# Designing a minibinder against a DinB-like protein

The target was a DinB-like domain-containing protein from Eubacteriales.

Target sequence: MRDINERLNYLIQTVPAKAGQYSEQEFSARKDGGWSKKEIMGHLCDSASNNCHRLIRIQFEKQPFVIVPYDQNNWVLMQDYHGMPLDEIISLWTVLNKHILRVISKIPDEKLGYVCDLGDNKSCTLLEWVQDYLGHLEHHLKQIFGISEL

Starting binder sequence: FPLWLKDAGLTSEQFDELRAIYELMVRLDAEAEAAGEEPPEETFAERLLFIIDAALQRGSPEEAVESARRFAEAES

Modelled complex:
């Protein structure tokens, strides 16, 4: 858990400045019919929103805690991150991830073995889901900034 | 294997196939390292995830599986 908390804190402290090195136009460009950098950043906000609820609920709801998927493409579309000012997306991302860090850092060690149900006879622990949250964040940050920038 | 792909709208079969391909890419990465090859800027597993994600962003889980298959065939 300490390594996860330190890495997430590092990203929270460094990503806003890295994003600020780009113009609005650069972050709004779409490639190959996929998401722009702004939309990917917005998706990370959606990940933070959905996973904040999951990380809290698993600690007190009946185990196994069922992971219910959300419609990622519709979430990005309905919020119109493409049309949102870059500085507003960066601020939202920062605040949401500061709150995720607070939630994660307060999980008692005895709860890290709590079970998530992923469907299809697949499961994971709360610790594995926390690790996966960070992995997903890093995956998309590499997509935005390139592998060597972090 | 990234668990966050559970949010991506994949069928059970699509998820399982992508996991199998990912595990193959991880094995190829390990074999290259064991053979003393210079580490690439992007691993096979990382490149695979970018390919999968691009298709998912276009709204096509079917394209994600097809592109992953082609990538694996080219690299193995």

All structures and binding outcomes here were predicted by computer, and none was measured experimentally.

## The target surfaces around Gln72 and Leu118

The first variant, p.Leu56His in binder helix 3, was expected to be a weaker binder than the starting design. Histidine kept the backbone hydrogen bond to target Asn73 and added a hydrogen bond to target Gln72. However, binder Leu3 lost its packing against target Leu118, and binder Lys6 its salt bridge with target Asp120, which may have outweighed the gain. The starting sequence remained the working design.

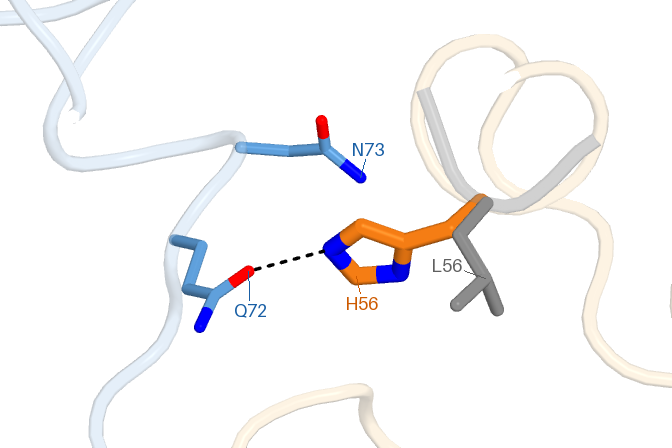
The p.Leu56His change beside target Gln72 and Asn73, with the old side chain gray, the new one orange and target residues blue. Each close-up shows one of several predicted models, with close polar atoms joined by dashes; the discussion ignores those that don't recur across predictions.

With p.Asp7Gly/p.Phe15Ile, the prediction was again for a weaker binder. In helix 1, Asp7 had formed a salt bridge with target Arg54 and rested against Tyr70 and Gln72, whereas glycine only grazed the target's Pro69 and Tyr70. In helix 2, isoleucine gave up the contact Phe15 had made with target Lys122. Either loss could have mattered, and neither change was kept.

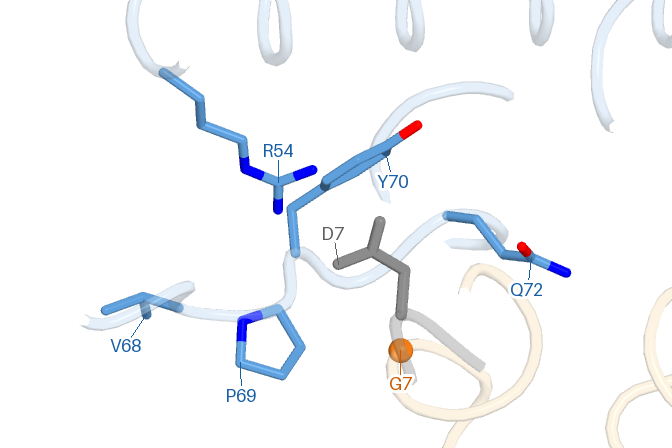
The p.Asp7Gly change near target Arg54, Tyr70 and Gln72.

The helix 1 pair p.Leu3Met/p.Lys6Phe was expected to bind about as well as the working design, which stayed in place. Methionine retained Leu3's contacts with target Cys124, Trp129 and Asp132, trading Leu118 for Glu128. Phenylalanine gave up Lys6's salt bridge but lay against target Ile67, Pro69 and Leu118, suggesting that nonpolar packing could stand in for the charge.

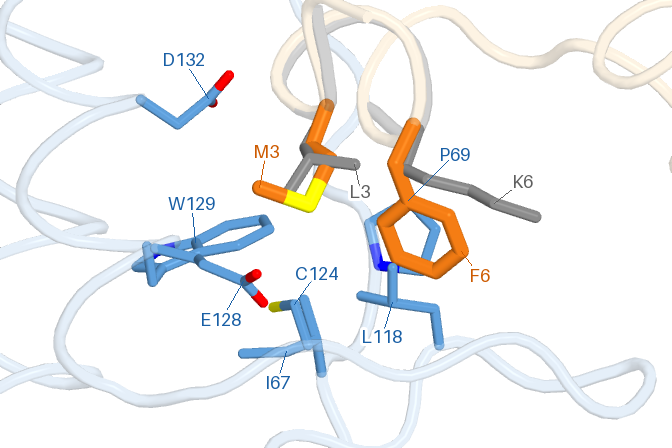
The p.Leu3Met/p.Lys6Phe changes among target Ile67, Pro69, Leu118 and Trp129.

A weaker binder was expected from p.Lys6Ala/p.Glu42Met/p.Phe50Lys, and it was set aside. Alanine lost Lys6's polar contacts and hardly reached target Leu118. Methionine, in a binder loop, lay on target Ile147 as glutamate had. In helix 3, Phe50 had covered target His139, Lys142, Gln143 and Ile147, while lysine merely brushed His139. A positive charge may be unwelcome near target Lys142, although the changes could not be separated.

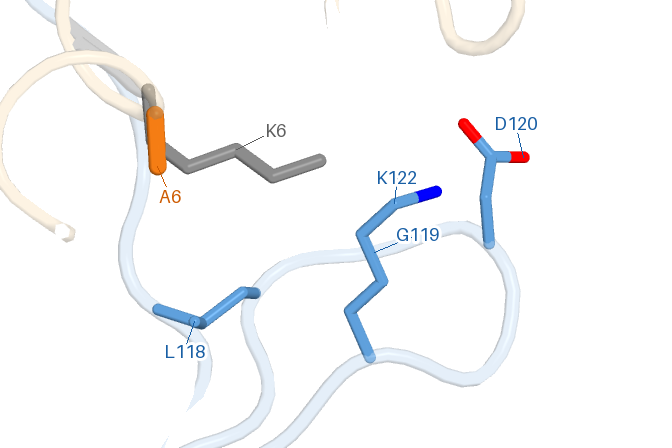
The p.Lys6Ala change beside target Leu118, Asp120 and Lys122.

## Helix 3 and its neighbours

The variant p.Pro61Gln was expected to be a stronger binder and became the working design. Neither residue at this helix 4 position touched the target consistently. Elsewhere, binder Leu3 lost its packing on target Leu118 and binder Asp53 its packing on target His139, so the contacts did not explain the gain. An effect on the binder's own fold was one possibility.

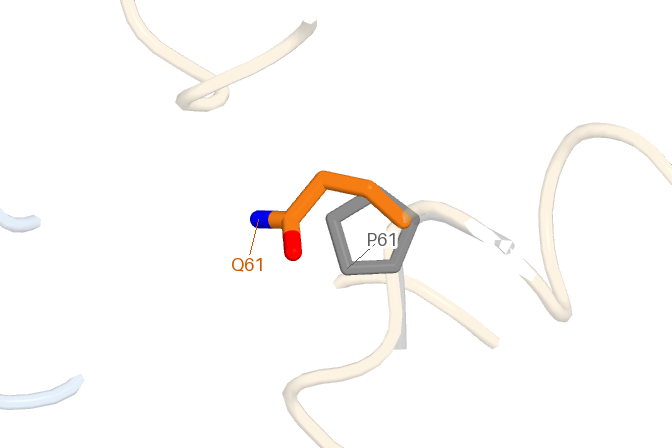
The p.Pro61Gln change, with no target residue close enough to be drawn.

On that background, p.Phe50Asp left predicted binding essentially unchanged and was not adopted. Aspartate made only glancing contact with target His139 and Gln143, in place of the ring's broad packing. The aromatic contact was apparently dispensable, or perhaps a negative charge near target Lys142 compensated for it.

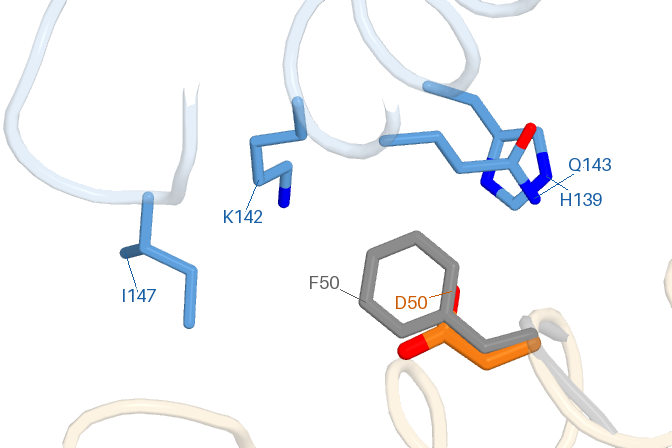
The p.Phe50Asp change facing target His139, Lys142, Gln143 and Ile147.

For p.Arg19Ser in helix 2, the expectation was a binder of similar strength. Arginine had sat close to the like charge of target Lys122, and serine made no lasting contact. Any repulsion was probably mild, as is common between flexible, exposed side chains. The working design kept Arg19.

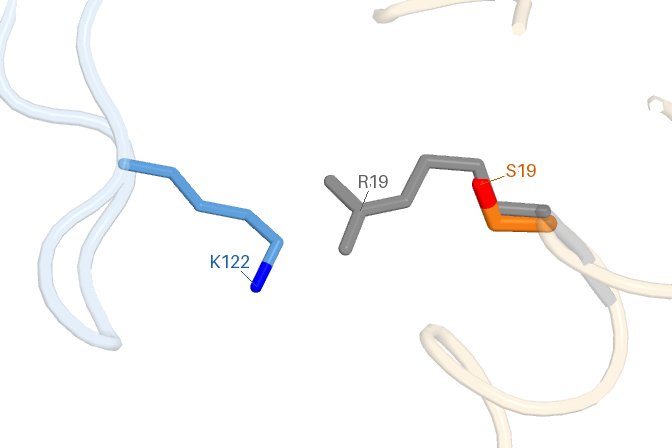
The p.Arg19Ser change near target Lys122.

The variant p.Gln57Leu was expected to be a much weaker binder and was discarded. This helix 3 glutamine had both rested on target Trp35 and hydrogen-bonded to its backbone. Leucine packed against target Trp35 and Ile40, but its side chain could not form that bond. Binder Leu56 also lost its backbone bond to target Asn73, and binder Ser12 its packing on target Asp120. The amide therefore seemed to help position the binder.

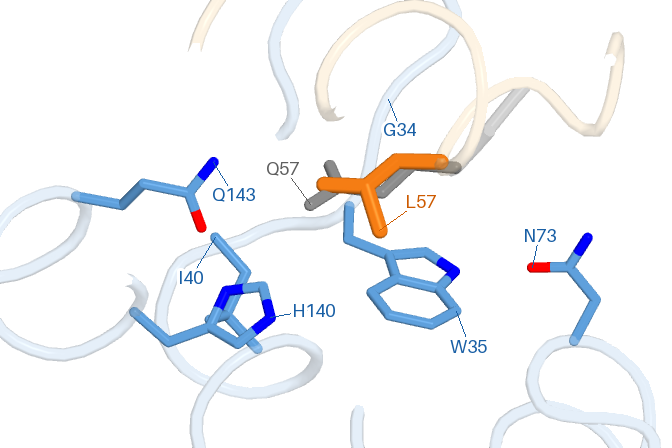
The p.Gln57Leu change beside target Gly34, Trp35, Ile40 and Asn73.

## The His139 face and the Lys122 edge

The combination p.Trp4Gln/p.Leu49His/p.Leu56Tyr gave what was expected to be a far weaker binder. In helix 1, Trp4 had lain across target Asp132, His136 and His139. Glutamine lost His139 but reached Trp129 and hydrogen-bonded to Asn51 and Asp132 on the target. In helix 3, histidine turned Leu49's faint contact with target His139 into a hydrogen bond, while tyrosine lost the backbone bond to target Asn73. The new polar contacts may not have made up for that bond or the indole's broad surface, and nothing was carried forward.

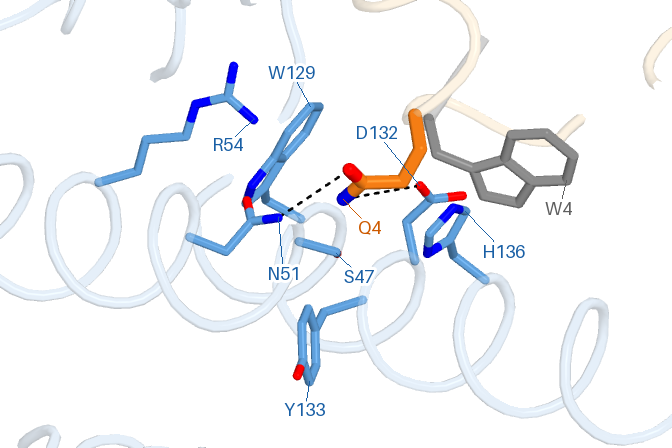
The p.Trp4Gln change among target Asn51, Trp129, Asp132 and His136.

Next, p.Phe15Pro/p.Leu49Thr was expected to be a weaker binder and was also dropped. Proline lost the contact with target Lys122 and, lacking a backbone amide hydrogen, may have disturbed helix 2. Threonine only skimmed target His139, like leucine before it. Binder Lys6 also shifted from its salt bridge with target Asp120 toward target Ile67 and Pro69.

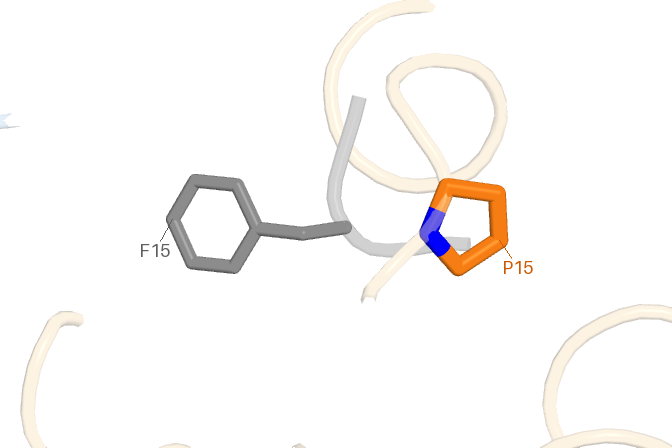
The p.Phe15Pro change, with the old binder laid onto the new pose and no target residue close enough to be drawn.

With p.Lys6Tyr/p.Asp7Met, a weaker binder was expected, leaving the working design unchanged. Tyrosine packed against target Leu118 and Lys122 without lysine's polar bonds. Methionine exchanged the salt bridge to target Arg54 for nonpolar contacts with Ile67, Pro69 and Leu118, and binder Phe15 and Asp16 both let go of target Lys122. As in the Gly7 variant, losing the acid was a plausible, though not isolated, cause.

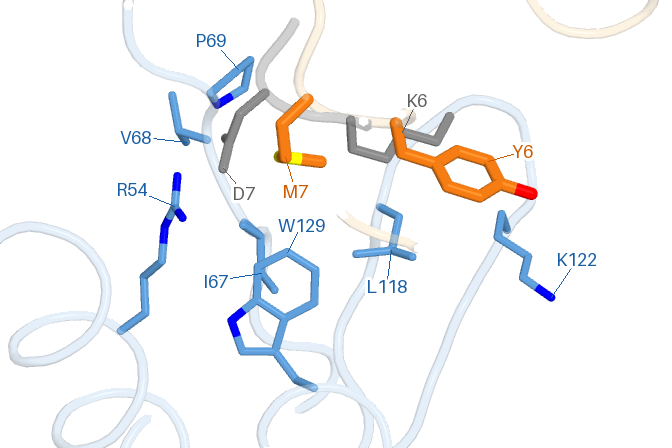
The p.Lys6Tyr/p.Asp7Met changes near target Arg54, Ile67, Leu118 and Lys122.

The variant p.Glu41Tyr/p.Glu46Trp/p.Phe50Trp was expected to be a much weaker binder and went no further. Tyrosine, in the loop before helix 3, gained a hydrogen bond to target Ser148. Trp46 packed on target Lys142 and Ile147 but sacrificed glutamate's salt bridge to that lysine, and Trp50 retained only target Gln143 from Phe50's contacts. Lost charge pairing and crowding by large rings were both possible explanations.

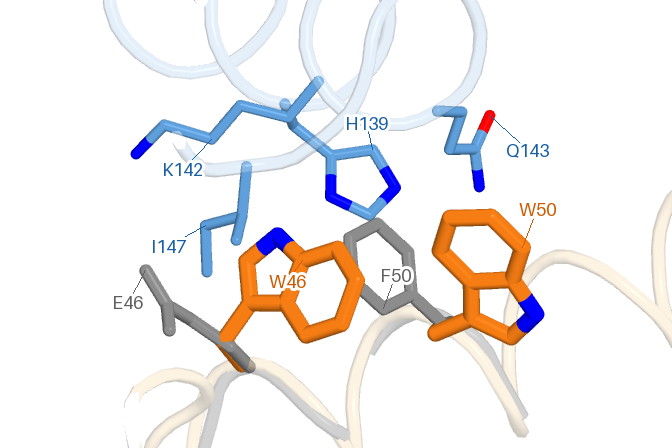
The p.Glu46Trp/p.Phe50Trp changes facing target His139, Lys142, Gln143 and Ile147.

A far weaker binder was likewise expected of p.Glu41Asp/p.Leu49Tyr, which was not kept. Glu41 had only brushed target Ile147 and Ser148, and aspartate still brushed Ile147. Tyrosine actually packed more fully on target His139 than leucine had. These contacts did not account for so large a decline.

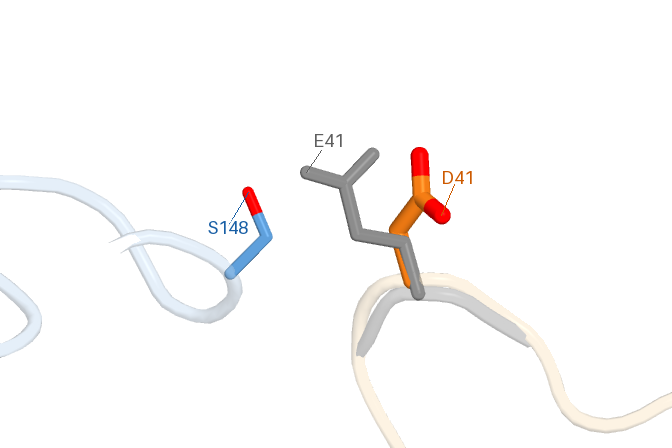
The p.Glu41Asp change near target Ser148.

## The Leu118 patch and the Ile147 rim

The pair p.Lys6Ile/p.Phe50Asp was expected to be a stronger binder and became the working design. Isoleucine packed against target Leu118 and Trp129, giving up lysine's polar bonds along with its proximity to the like charge of target Lys122. Asp50 had only a light contact with target His139. Because p.Phe50Asp alone had been neutral on the same background, the gain probably came from fitting isoleucine to this nonpolar patch, alone or in concert with the aspartate.

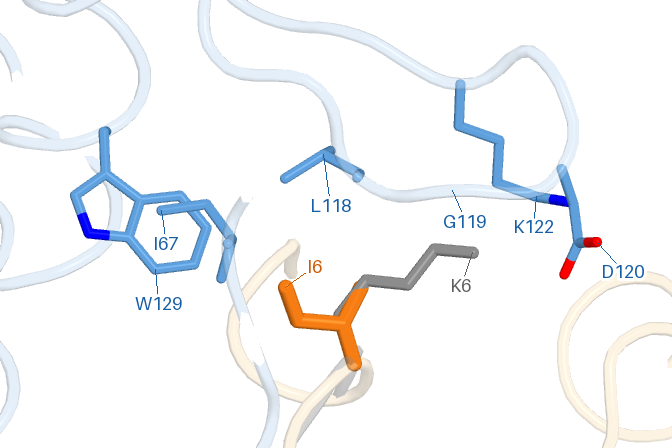
The p.Lys6Ile change beside target Leu118, Asp120, Lys122 and Trp129.

Against this new working design, p.Trp4Arg/p.Ile6Met/p.Phe15Tyr was expected to be a weaker binder and was passed over. Arginine kept Trp4's contacts with target Asp132 and His136 but lost His139. Methionine extended Ile6's packing to target Ile67 and Pro69, and tyrosine lay on target Lys122 as phenylalanine had. Removing the indole was again a reasonable suspect, though the other changes could have contributed.

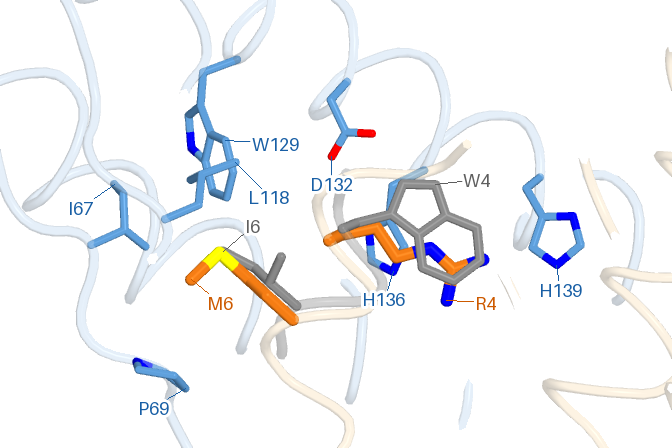
The p.Trp4Arg/p.Ile6Met changes near target Leu118, Trp129, Asp132 and His136.

The variant p.Leu5Tyr/p.Ala34Glu/p.Glu41Leu was expected to be a stronger binder, and all its changes were kept. In helix 1, tyrosine just reached target His139, where leucine had made no regular contact. Position 34, in helix 2, stayed off the interface, and Leu41 touched target Ile147 more lightly than glutamate had. Elsewhere, binder Trp4 gained packing on target Gly135, binder Leu49 settled against target His139, and binder Asp50 hydrogen-bonded to target Gln143. The benefit may thus have been indirect, and no single change could be credited.

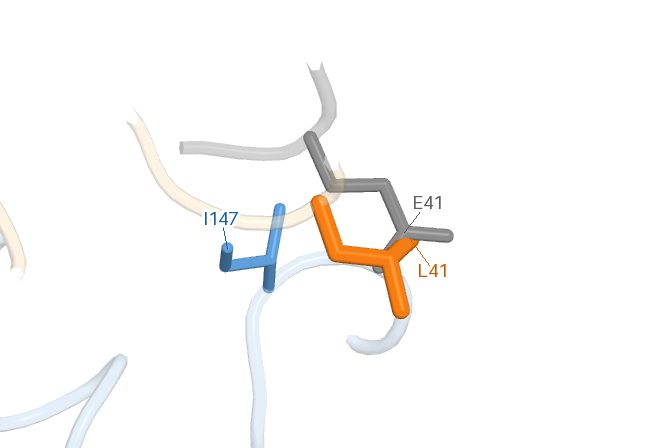
The p.Glu41Leu change beside target Ile147.

## What the target wants from a binder

That variant was the best overall, carrying p.Leu5Tyr/p.Lys6Ile/p.Ala34Glu/p.Glu41Leu/p.Phe50Asp/p.Pro61Gln. It was expected to be a much stronger binder than the starting design, and its interface was modelled with confidence.

Final binder sequence: FPLWYIDAGLTSEQFDELRAIYELMVRLDAEAEEAGEEPPLETFAERLLDIIDAALQRGSQEEAVESARRFAEAES

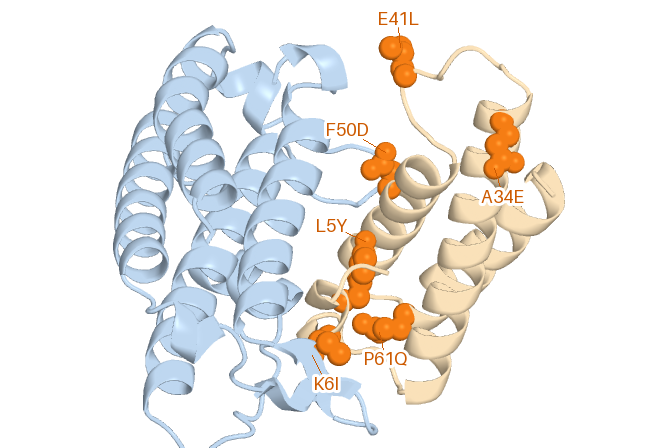
The final complex, with the target pale blue, the binder pale orange and side chains that differ from the start as orange spheres.

In binder helix 1, the predictions favored nonpolar side chains at positions 3 and 6, leucine and isoleucine in the best design, against the target surface around Leu118 and Trp129. They also favored keeping tryptophan at 4, across target Asp132 to His139, and an acid at 7 for target Arg54. In helix 2, the favored designs held target Lys122 with Phe15 and Asp16.

Helix 3 was largely a polar partner. The clearest preference was for binder Gln57, bonded to the backbone of target Trp35. The best design also paired Glu46 with target Lys142, bonded Asp50 and Asp53 to target Gln143, and bonded Arg58 to the backbone of target Asp32. Leucine was preferred at binder positions 49 and 56, and glutamine at 61 helped without touching the target.

The predictions argued against leucine at 57 and histidine at 56. Less certainly, since the changes came in groups, they disfavored replacing binder Trp4, Asp7 or Phe15, putting lysine at 50, and crowding positions 46, 49 and 50 with larger rings. Extra hydrogen bonds or packing often accompanied weaker predicted binding when established contacts were lost in exchange.